# Nanobody designs against a Hoylesella shahii bifunctional nuclease

A methionine in a long loop marked this site on the bifunctional nuclease of Hoylesella shahii, with a β-strand and a helical surface nearby. The binder was a 123-residue nanobody (VHH). All structures and binding effects here were predicted by a model, and experiments might show otherwise.

Target sequence, possibly a single domain of the protein: MKSKIRLVFNNVAEIVGEERLGLLSLTDEEQTMELLIPCEREIKEQLTLRLKSRTVTSTLLPEVLWQMVLANTDANFEIIIDDIVDSQYRVLLYNTLTLQPTKLRASDAVLLSIIGNIPIYVETSLMARQATPFKKNSMGASLPINVLDDKLIEEALAKAIKHENYELASRINEEIKRRKDKLK

Starting nanobody: QLQLQESGPGLVKPSETLSLTCTVSGGSVGDPPYFWGWIRQPPGKGLEWIGDINESGIANYNPSLENRVTISVDTSKNQFSLKLSSVTAADTAVYYCARLGRLFGDFPIIQVRGQGTLVTVSS

Modelled complex:
């Protein structure tokens, strides 16, 4: 059985100049390491709304559907982030009674975790590969290149070259090449 | 919990100085290691980073604005401020105060922002 680390929602951030994406920040319980997850702007807005007030969202569709689930089972639920597939985190929602997983988008999983107070975890080796020091990285977030979508990875490459950050540009090119090799 | 609120005049005459203050609650502008700063969105355009400042008073400015912009921090009032001098109609925008970070040490990201305040430059 693979070990897992409990995550805690920290914040949702915006990238200046890239308005279609947000960044979800999750930390370990000790707040020493941070896992950043790209998300659609719409999910960033939905999270922000719930962080501001839960009463104005109680009749929105996700909350209503979740209440219907709770009304029809005594099950506990858990969320685990356990892999990266096609440059996206693989996330599973488990019903602890049936042990059946349901796949969902990482951003939706974080939203559901907030709505339903569902514990969210990451597989330990994945956290070790993807997470960065939380407070040590205060001047900037460090999003791993392997979870940038194709449009953002191209923009990041262009910016790295423009700012003459050739070490970063080289790492981005390696990921682009890896994606091309997988398409063969 | 952490909340940022912009305050200041919504109308500024051309050639004058735009002055805004951000009041922080639920956190402290003196706490390392955060950057506190300003973003704006002109009508119909994307977000533009203006600049930021850390708890030690080290400021970073958008090169396109650096000759006209000053950002300061007042830890005793838990506030930070923006002054943008010699404004023109091109400076009309919604102005947001924010806690900012950097992606890859270079790209500004907004970790938390205020509601925004429209500042119109008009005679």
């Amino acid at each position: 059985m693979k070990s897992k680390i409990r995550l805690v929602f920290n914040n949702v951030a915006e990238i200046v100049g890239e308005e279609r994406l947000g960044l979800l920040s999750l930390t370990d319980e000790e707040q020493t390491m941070e896992l950043l997850i790209p998300c659609e702007r719409e999910i960033k807005e939905q999270l922000t709304l719930r962080l501001k007030s839960r009463t104005v969202t109680s009749t929105l569709l996700p909350e209503v559907l979740w209440q219907m689930v709770l009304a029809n089972t005594d099950a506990n639920f858990e969320i685990i982030i356990d892999d990266i597939v096609d440059s996206q985190y693989r996330v599973l929602l488990y019903n602890t009674l049936t042990l059946q997983p349901t796949k969902l988008r990482a951003s939706d999983a974080v939203l559901l975790s907030i709505i339903g107070n569902i514990p969210i975890y990451v597989e330990t080796s994945l956290m070790a590969r993807q997470a960065t020091p939380f407070k040590k990285n205060s001047m900037g977030a460090s999003l791993p290149i392997n979870v940038l979508d194709d449009k953002l990875i191209e923009e990041a490459l262009a910016k790295a070259i423009k700012h003459e950050n050739y070490e970063l540009a080289s790492r981005i090119n390696e990921e682009i090449k890896r994606r091309k090799d997988k398409l063969k | 919990q952490l909340q940022l609120q912009e305050s200041g005049p919504g109308l500024v005459k051309p050639s004058e100085t735009l002055s805004l203050t951000c009041t922080v609650s639920g956190g402290s502008v003196g706490d390392p290691p955060y950057f506190w700063g300003w973003i704006r969105q002109p009508p119909g355009k994307g977000l533009e980073w203006i600049g930021d400042i850390n708890e030690s008073g080290i400021a970073n400015y958008n090169p396109s604005l650096e000759n006209r912009v000053t950002i300061s921090v007042d830890t005793s009032k838990n506030q930070f401020s923006l002054k943008l001098s010699s404004v023109t109609a091109a400076d009309t925008a919604v102005y947001y105060c924010a806690r900012l970070g950097r992606l890859f040490g270079d790209f500004p990201i907004i970790q938390v922002r205020g509601q925004g305040t429209l500042v119109t430059v008009s005679s």

Numbering is sequential along each chain and follows no antibody scheme. At the start, the nanobody's CDR3 made most of the contacts. It paired backbone to backbone with the target at Glu14, Val16, Met139 and Ala141, and reached the helical surface around target His163. CDR1 rested against target Ser138 and Met139. Every replacement was made in the working design, meaning the best nanobody up to that point, and was judged against it.

Design 1. With p.Ile109Glu, predicted binding was reduced. The isoleucine had lain against target Glu14, Ile15 and Leu23, whereas the variant could not be placed reliably on the target. A carboxylate probably suited neither the hydrophobic neighbours nor the nearby acid. Ile109 was kept.

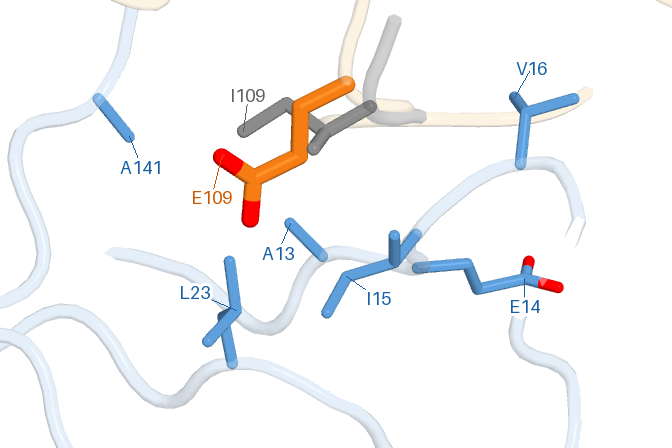
The p.Ile109Glu replacement overlaid on the earlier pose, with the old side chain gray, the new one orange and target residues, including Glu14, Ile15 and Leu23, blue. Here and below, any dashes link polar atoms that lie close in one sampled model; a bond that most other predictions lack is treated as absent in the text.

Design 2. The combination p.Arg102Met + p.Phe107Glu + p.Ile110Asp was expected to hurt. Arg102 had made backbone hydrogen bonds with target Met139 and Ala141, Phe107 had leaned on target Lys159, and Ile110 had paired with target Glu14 while touching Val16. No dependable binding arrangement emerged, and the set was dropped. An aspartate beside target Glu14 may have been repelled, but no single replacement could be blamed.

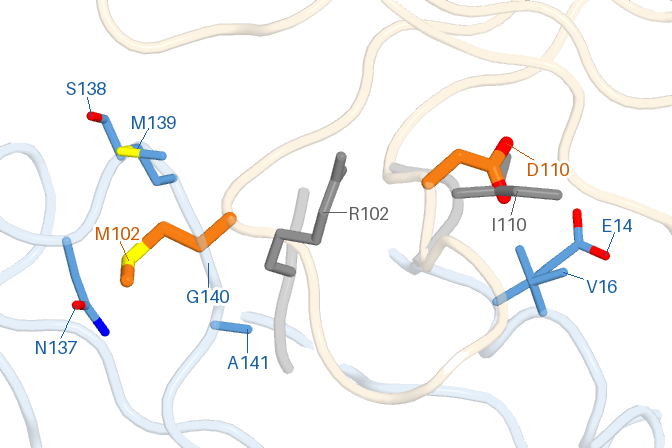
The p.Ile110Asp and p.Arg102Met replacements overlaid on the earlier pose, near target Glu14, Val16, Met139 and Ala141.

Design 3. On its own, p.Ile110Trp reduced predicted binding. Isoleucine had sat against target Glu14 and Val16, but with tryptophan the nanobody's position became uncertain. A β-branched side chain favors the extended backbone used in strand pairing, and the bulky indole may have supported that shape less well.

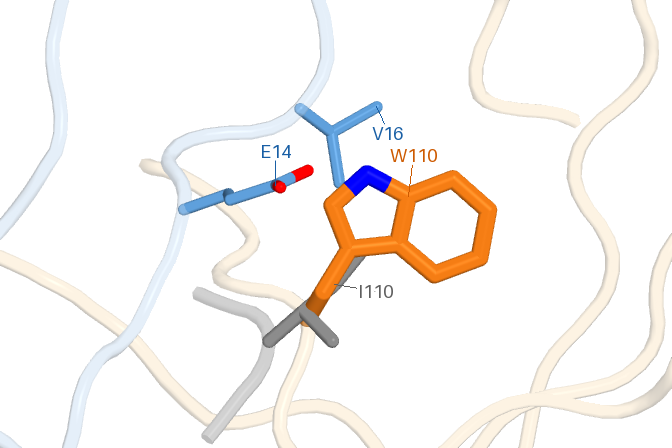
The p.Ile110Trp replacement beside target Glu14 and Val16.

Design 4. For p.Leu103Lys + p.Ile109Met + p.Ile110Trp, predicted binding was reduced. Leu103 had contacted target Ala141 and Leu143, and the isoleucines had lined the target strand. The variant gave no trustworthy complex from which to read new contacts. A charge among nonpolar residues could have been costly, but Trp110 had already hurt alone, so the other effects stayed unresolved. The starting nanobody remained the working design.

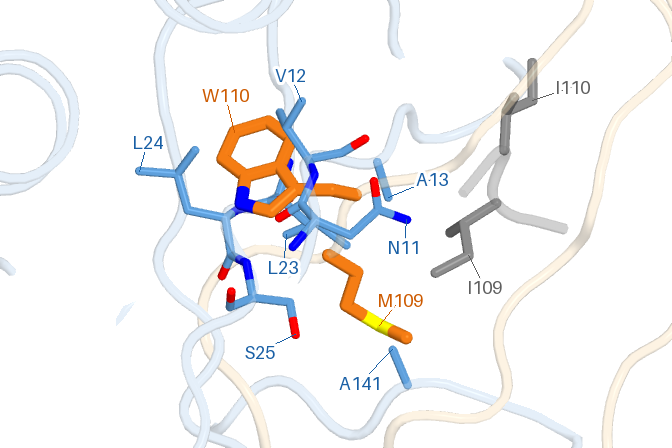
The p.Ile109Met and p.Ile110Trp replacements overlaid on the earlier pose, with target Asn11, Ala13, Leu23 and Ala141.

Design 5. Together, p.Phe35Ile + p.Gly101Gln + p.Gln111Leu greatly improved predicted binding. Gly101 had only grazed target Met139 and Gly140, while Gln101 settled against target Gly140 and Ala141. Ile35 gave up the phenylalanine's contact with target Met139, and Leu111 preserved the backbone hydrogen bond to target Asn11. Nearby, Leu103 gained contact with target Ser142, and Arg102 lost its backbone bond to target Met139. Filling the space beside the target loop with glutamine was a plausible source of the gain, although this design did not isolate it. All three replacements entered the working design.

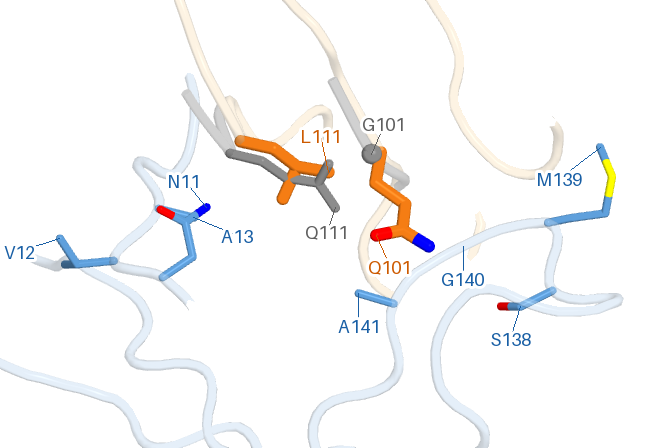
The p.Gln111Leu and p.Gly101Gln replacements, with target Asn11 to Ala13 and Ser138 to Ala141.

Design 6. The replacement p.Leu103Ile was expected to hurt severely. Leucine had nestled among target Leu23, Ala141, Ser142 and Leu143, bridging strand and loop, and its isomer left the nanobody without a well-defined placement. Since both are hydrophobic, shape was the likely cause: branching closer to the backbone may not have fitted this recess. Leu103 stayed.

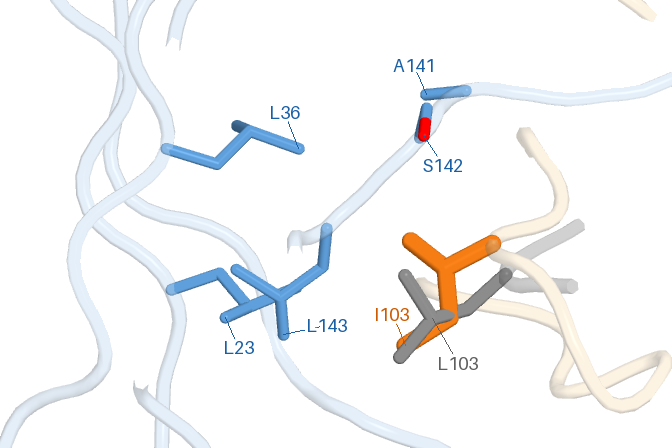
The p.Leu103Ile replacement among target Leu23, Leu36, Ala141, Ser142 and Leu143.

Design 7. With p.Asp106Phe, predicted binding was improved by a large margin. Aspartate had touched target Lys159 and His163 and hydrogen-bonded to the histidine. Phenylalanine lost that bond but kept both neighbours and extended to target Ala160 and Leu168, while binder Phe107 picked up target Leu152. Despite its lysine and histidine, this helical surface apparently offered more to a broad nonpolar ring than to an acid. Phe106 was carried forward.

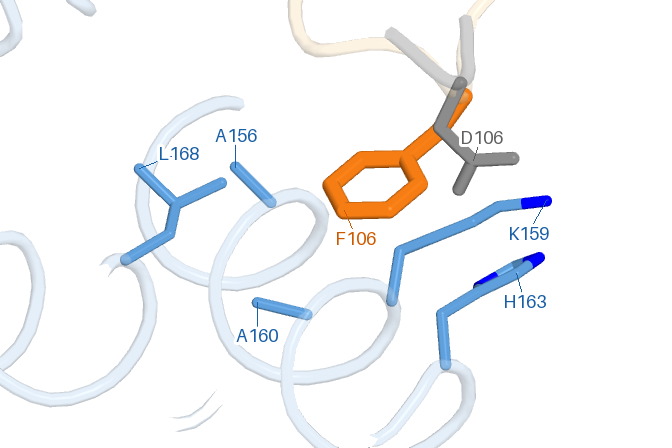
The p.Asp106Phe replacement facing target Ala156, Lys159, Ala160, His163 and Leu168.

Design 8. In CDR1, p.Pro33His left predicted binding essentially unchanged. Proline had rested on target Lys135 and Ser138. Histidine stayed against that lysine and hydrogen-bonded to its backbone, but no longer met the serine. The gain and loss may have cancelled, and the working design retained proline.

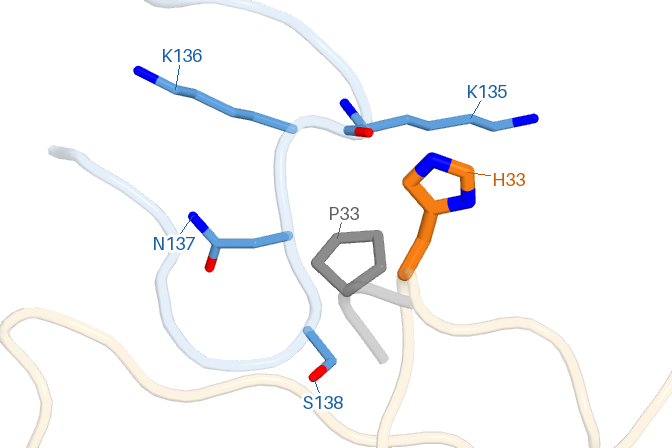
The p.Pro33His replacement beside target Lys135 to Ser138.

Design 9. The set p.Phe107Ile + p.Pro108Ile + p.Ile110Val was expected to make little difference. Phe107 had covered target Leu152, Glu155, Ala156 and Lys159, whereas Ile107 merely brushed target Ile15. Ile108 and Val110 maintained the backbone pairing with target Val16 and Glu14, respectively, though the shorter Val110 no longer reached Val16. Framework Gly46 gained a backbone hydrogen bond to target Glu19, and Pro33 lost touch with target Ser138. Either the ring at 107 was dispensable or other changes made up for it. The set was not adopted.

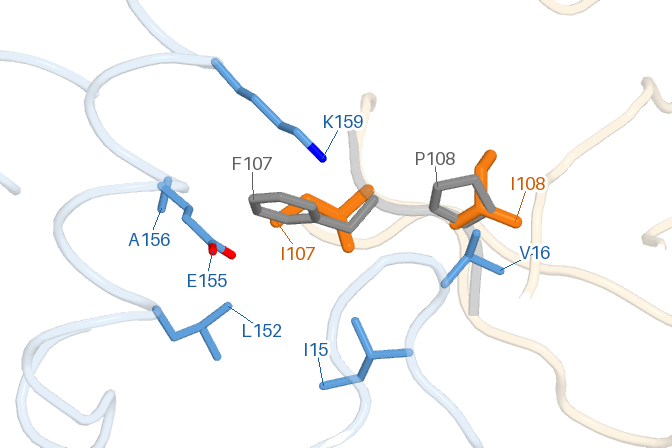
The p.Phe107Ile and p.Pro108Ile replacements, with target Ile15, Val16, Leu152, Glu155, Ala156 and Lys159.

Design 10. After p.Ile110Tyr, predicted binding was reduced. Tyrosine kept the backbone bond to target Glu14 and the packing against Glu14 and Val16. Further along, however, Leu111 lost its bond to target Asn11, and framework Arg113 lost its salt bridge to target Glu14. New CDR1 contacts, from Pro33 to target Met139 and from Tyr34 to target Asn137, did not compensate. The ring may have disturbed the adjoining stretch of the nanobody, and Ile110 was retained.

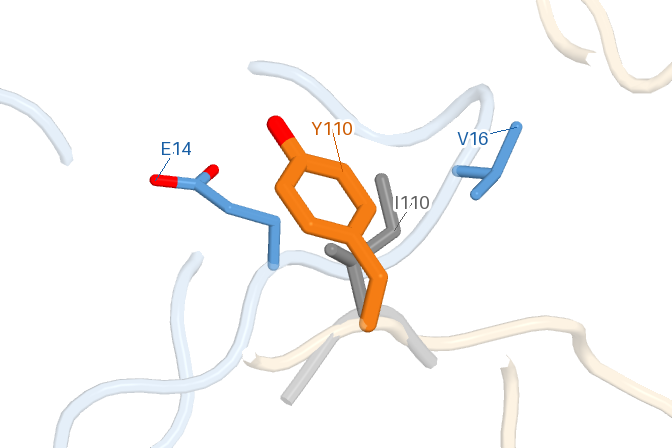
The p.Ile110Tyr replacement beside target Glu14 and Val16.

Design 11. The replacement p.Pro33Gly was expected to help. Proline's packing against target Lys135 and Ser138 gave way to a hydrogen bond between the backbones of glycine and target Met139. Its CDR1 neighbours also engaged: the Pro32 backbone bonded to target Asn137, Tyr34 lay against that asparagine, and Ile35 reached target Met139. Glycine has the backbone NH that proline lacks and far more freedom to turn, which probably let the two loops fit more closely. Gly33 joined the working design.

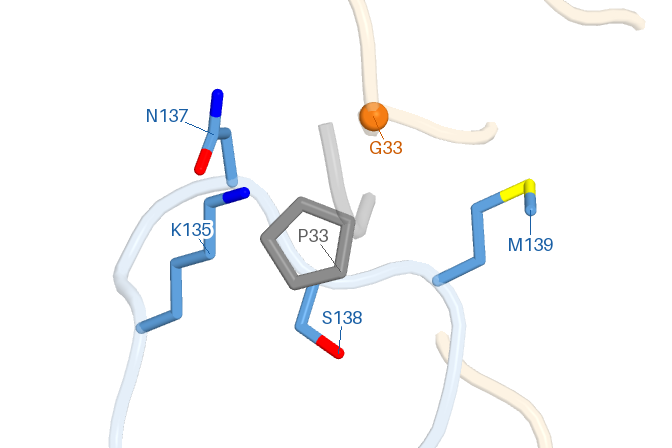
The p.Pro33Gly replacement near target Lys135, Asn137, Ser138 and Met139.

Design 12. At the same position, p.Gly33Ile reduced predicted binding. Isoleucine touched target Lys135, as proline and histidine had, but the backbone bond to target Met139 disappeared along with the contacts of binder Pro32, Tyr34 and Ile35. Isoleucine and histidine both have a backbone NH, so glycine's advantage more likely lay in its size or flexibility. Glycine stayed.

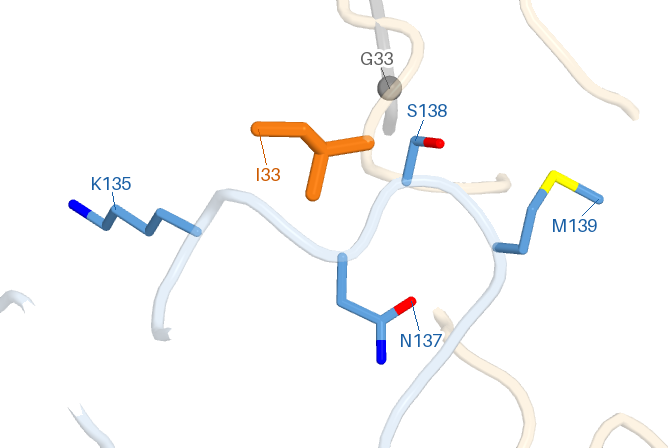
The p.Gly33Ile replacement near target Lys135, Asn137, Ser138 and Met139.

Design 13. With p.Pro108Trp, predicted binding was about unchanged. Like proline, tryptophan paired with the backbone of target Val16 and lay against that residue. Arg113 added packing against target Glu14, while Gly33 lost its bond to target Met139, suggesting that this bond alone did not explain glycine's benefit. Pro108 was kept.

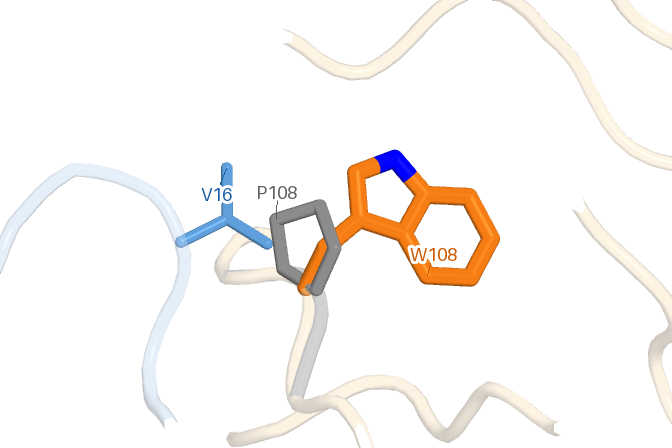
The p.Pro108Trp replacement beside target Val16.

Design 14. The replacement p.Pro108Tyr was expected neither to help nor to hurt. The backbone pairing and packing with target Val16 persisted, and no contacts changed elsewhere. Position 108 seemed to act mainly through its backbone, leaving a larger side chain little to add. The working design stood as before.

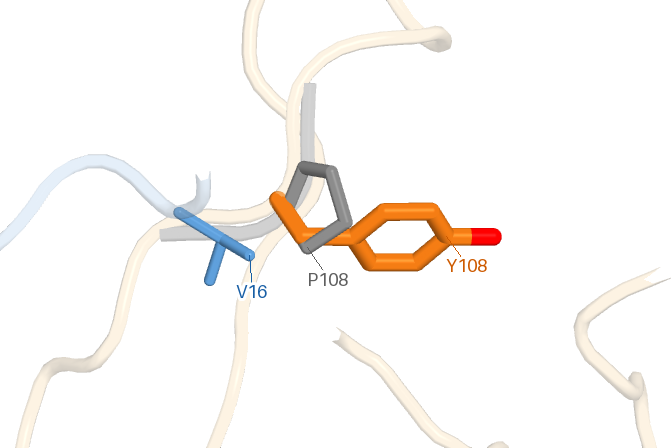
The p.Pro108Tyr replacement beside target Val16.

Design 15. For p.Pro32His + p.Arg102Phe + p.Ile110Tyr, predicted binding was reduced. His32 only skimmed target Asn137, to which the proline backbone had bonded. Phe102 kept the arginine's backbone bonds with target Ala141 and Met139, the latter having returned in the working design, and Tyr110 kept the isoleucine's strand contacts. Leu111 gained packing against target Asn11 and Ala13, but hydrogen bonds were lost from Arg99 to target Lys136 and Ser138 and from Phe104 to target Ala141. A looser hold on the loop may have contributed, although Tyr110 had also hurt alone. None of the replacements was kept.

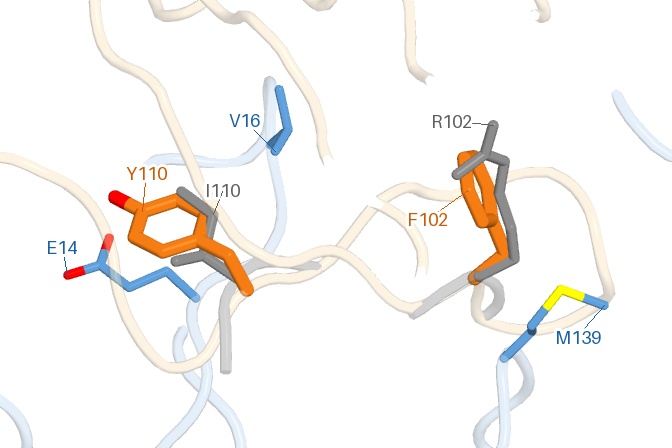
The p.Ile110Tyr and p.Arg102Phe replacements, with target Glu14, Val16 and Met139.

Design 16. The replacement p.Gln101Asn sharply reduced predicted binding. Glutamine had hydrogen-bonded to the backbone of target Ser138 and Gly140 while lying against Met139; asparagine reached only Gly140. Arg99 also lost its bonds to target Lys136 and Ser138, and Phe106 lost contact with target Ala156. With one methylene fewer, the amide was probably too short to support the network along the loop. Gln101 remained.

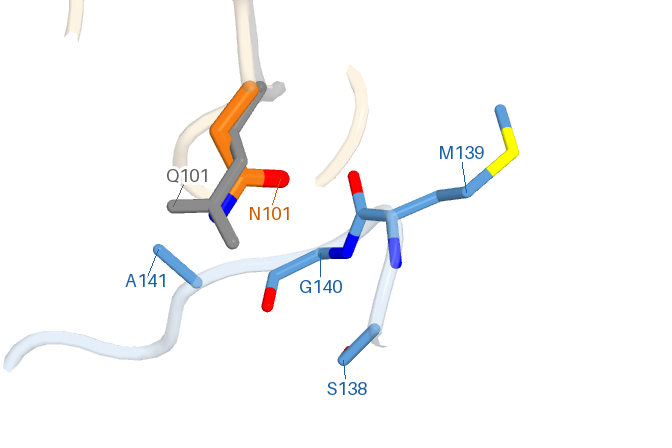
The p.Gln101Asn replacement alongside target Ser138 to Ala141.

The best overall was design 11, which carried p.Pro33Gly + p.Phe35Ile + p.Gly101Gln + p.Asp106Phe + p.Gln111Leu. Its predicted binding was greatly improved over the start, and its interface was modelled with confidence.

Final nanobody: QLQLQESGPGLVKPSETLSLTCTVSGGSVGDPGYIWGWIRQPPGKGLEWIGDINESGIANYNPSLENRVTISVDTSKNQFSLKLSSVTAADTAVYYCARLQRLFGFFPIILVRGQGTLVTVSS

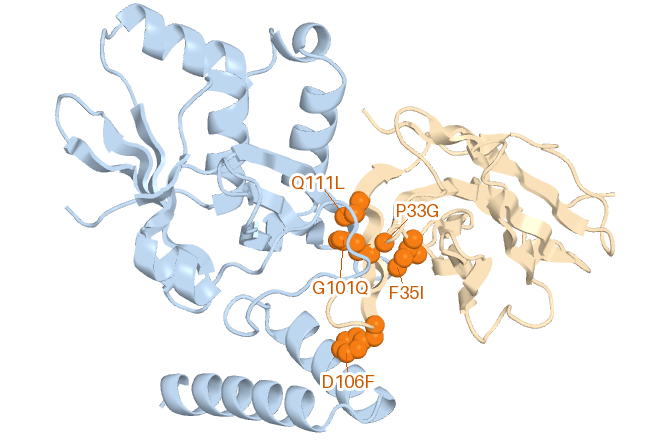
The whole final complex, with the target pale blue, the nanobody pale orange and side chains that differ from the start as orange spheres.

Overall, the predictions favored a binder that engaged the target's loop, helical surface and strand together. Along the loop, from target Lys136 to Leu143, they favored a flexible glycine at binder position 33, glutamine's reach at 101 and leucine's shape at 103, supported by hydrogen bonds to the target backbone from Arg99, Arg102 and Phe104. On the helical surface, they preferred an aromatic ring to an acid at binder position 106. Along the strand, they favored intact backbone bonding through binder positions 108, 110 and 111, a hydrophobic isoleucine at 109 and a compact β-branched residue at 110, with Arg113 bridging to target Glu14. Position 108 accepted varied side chains. The choices to avoid, by these predictions, were glutamate at 109, large aromatics at 110, isoleucine in place of Gly33, and even the seemingly conservative isoleucine at 103 or asparagine at 101.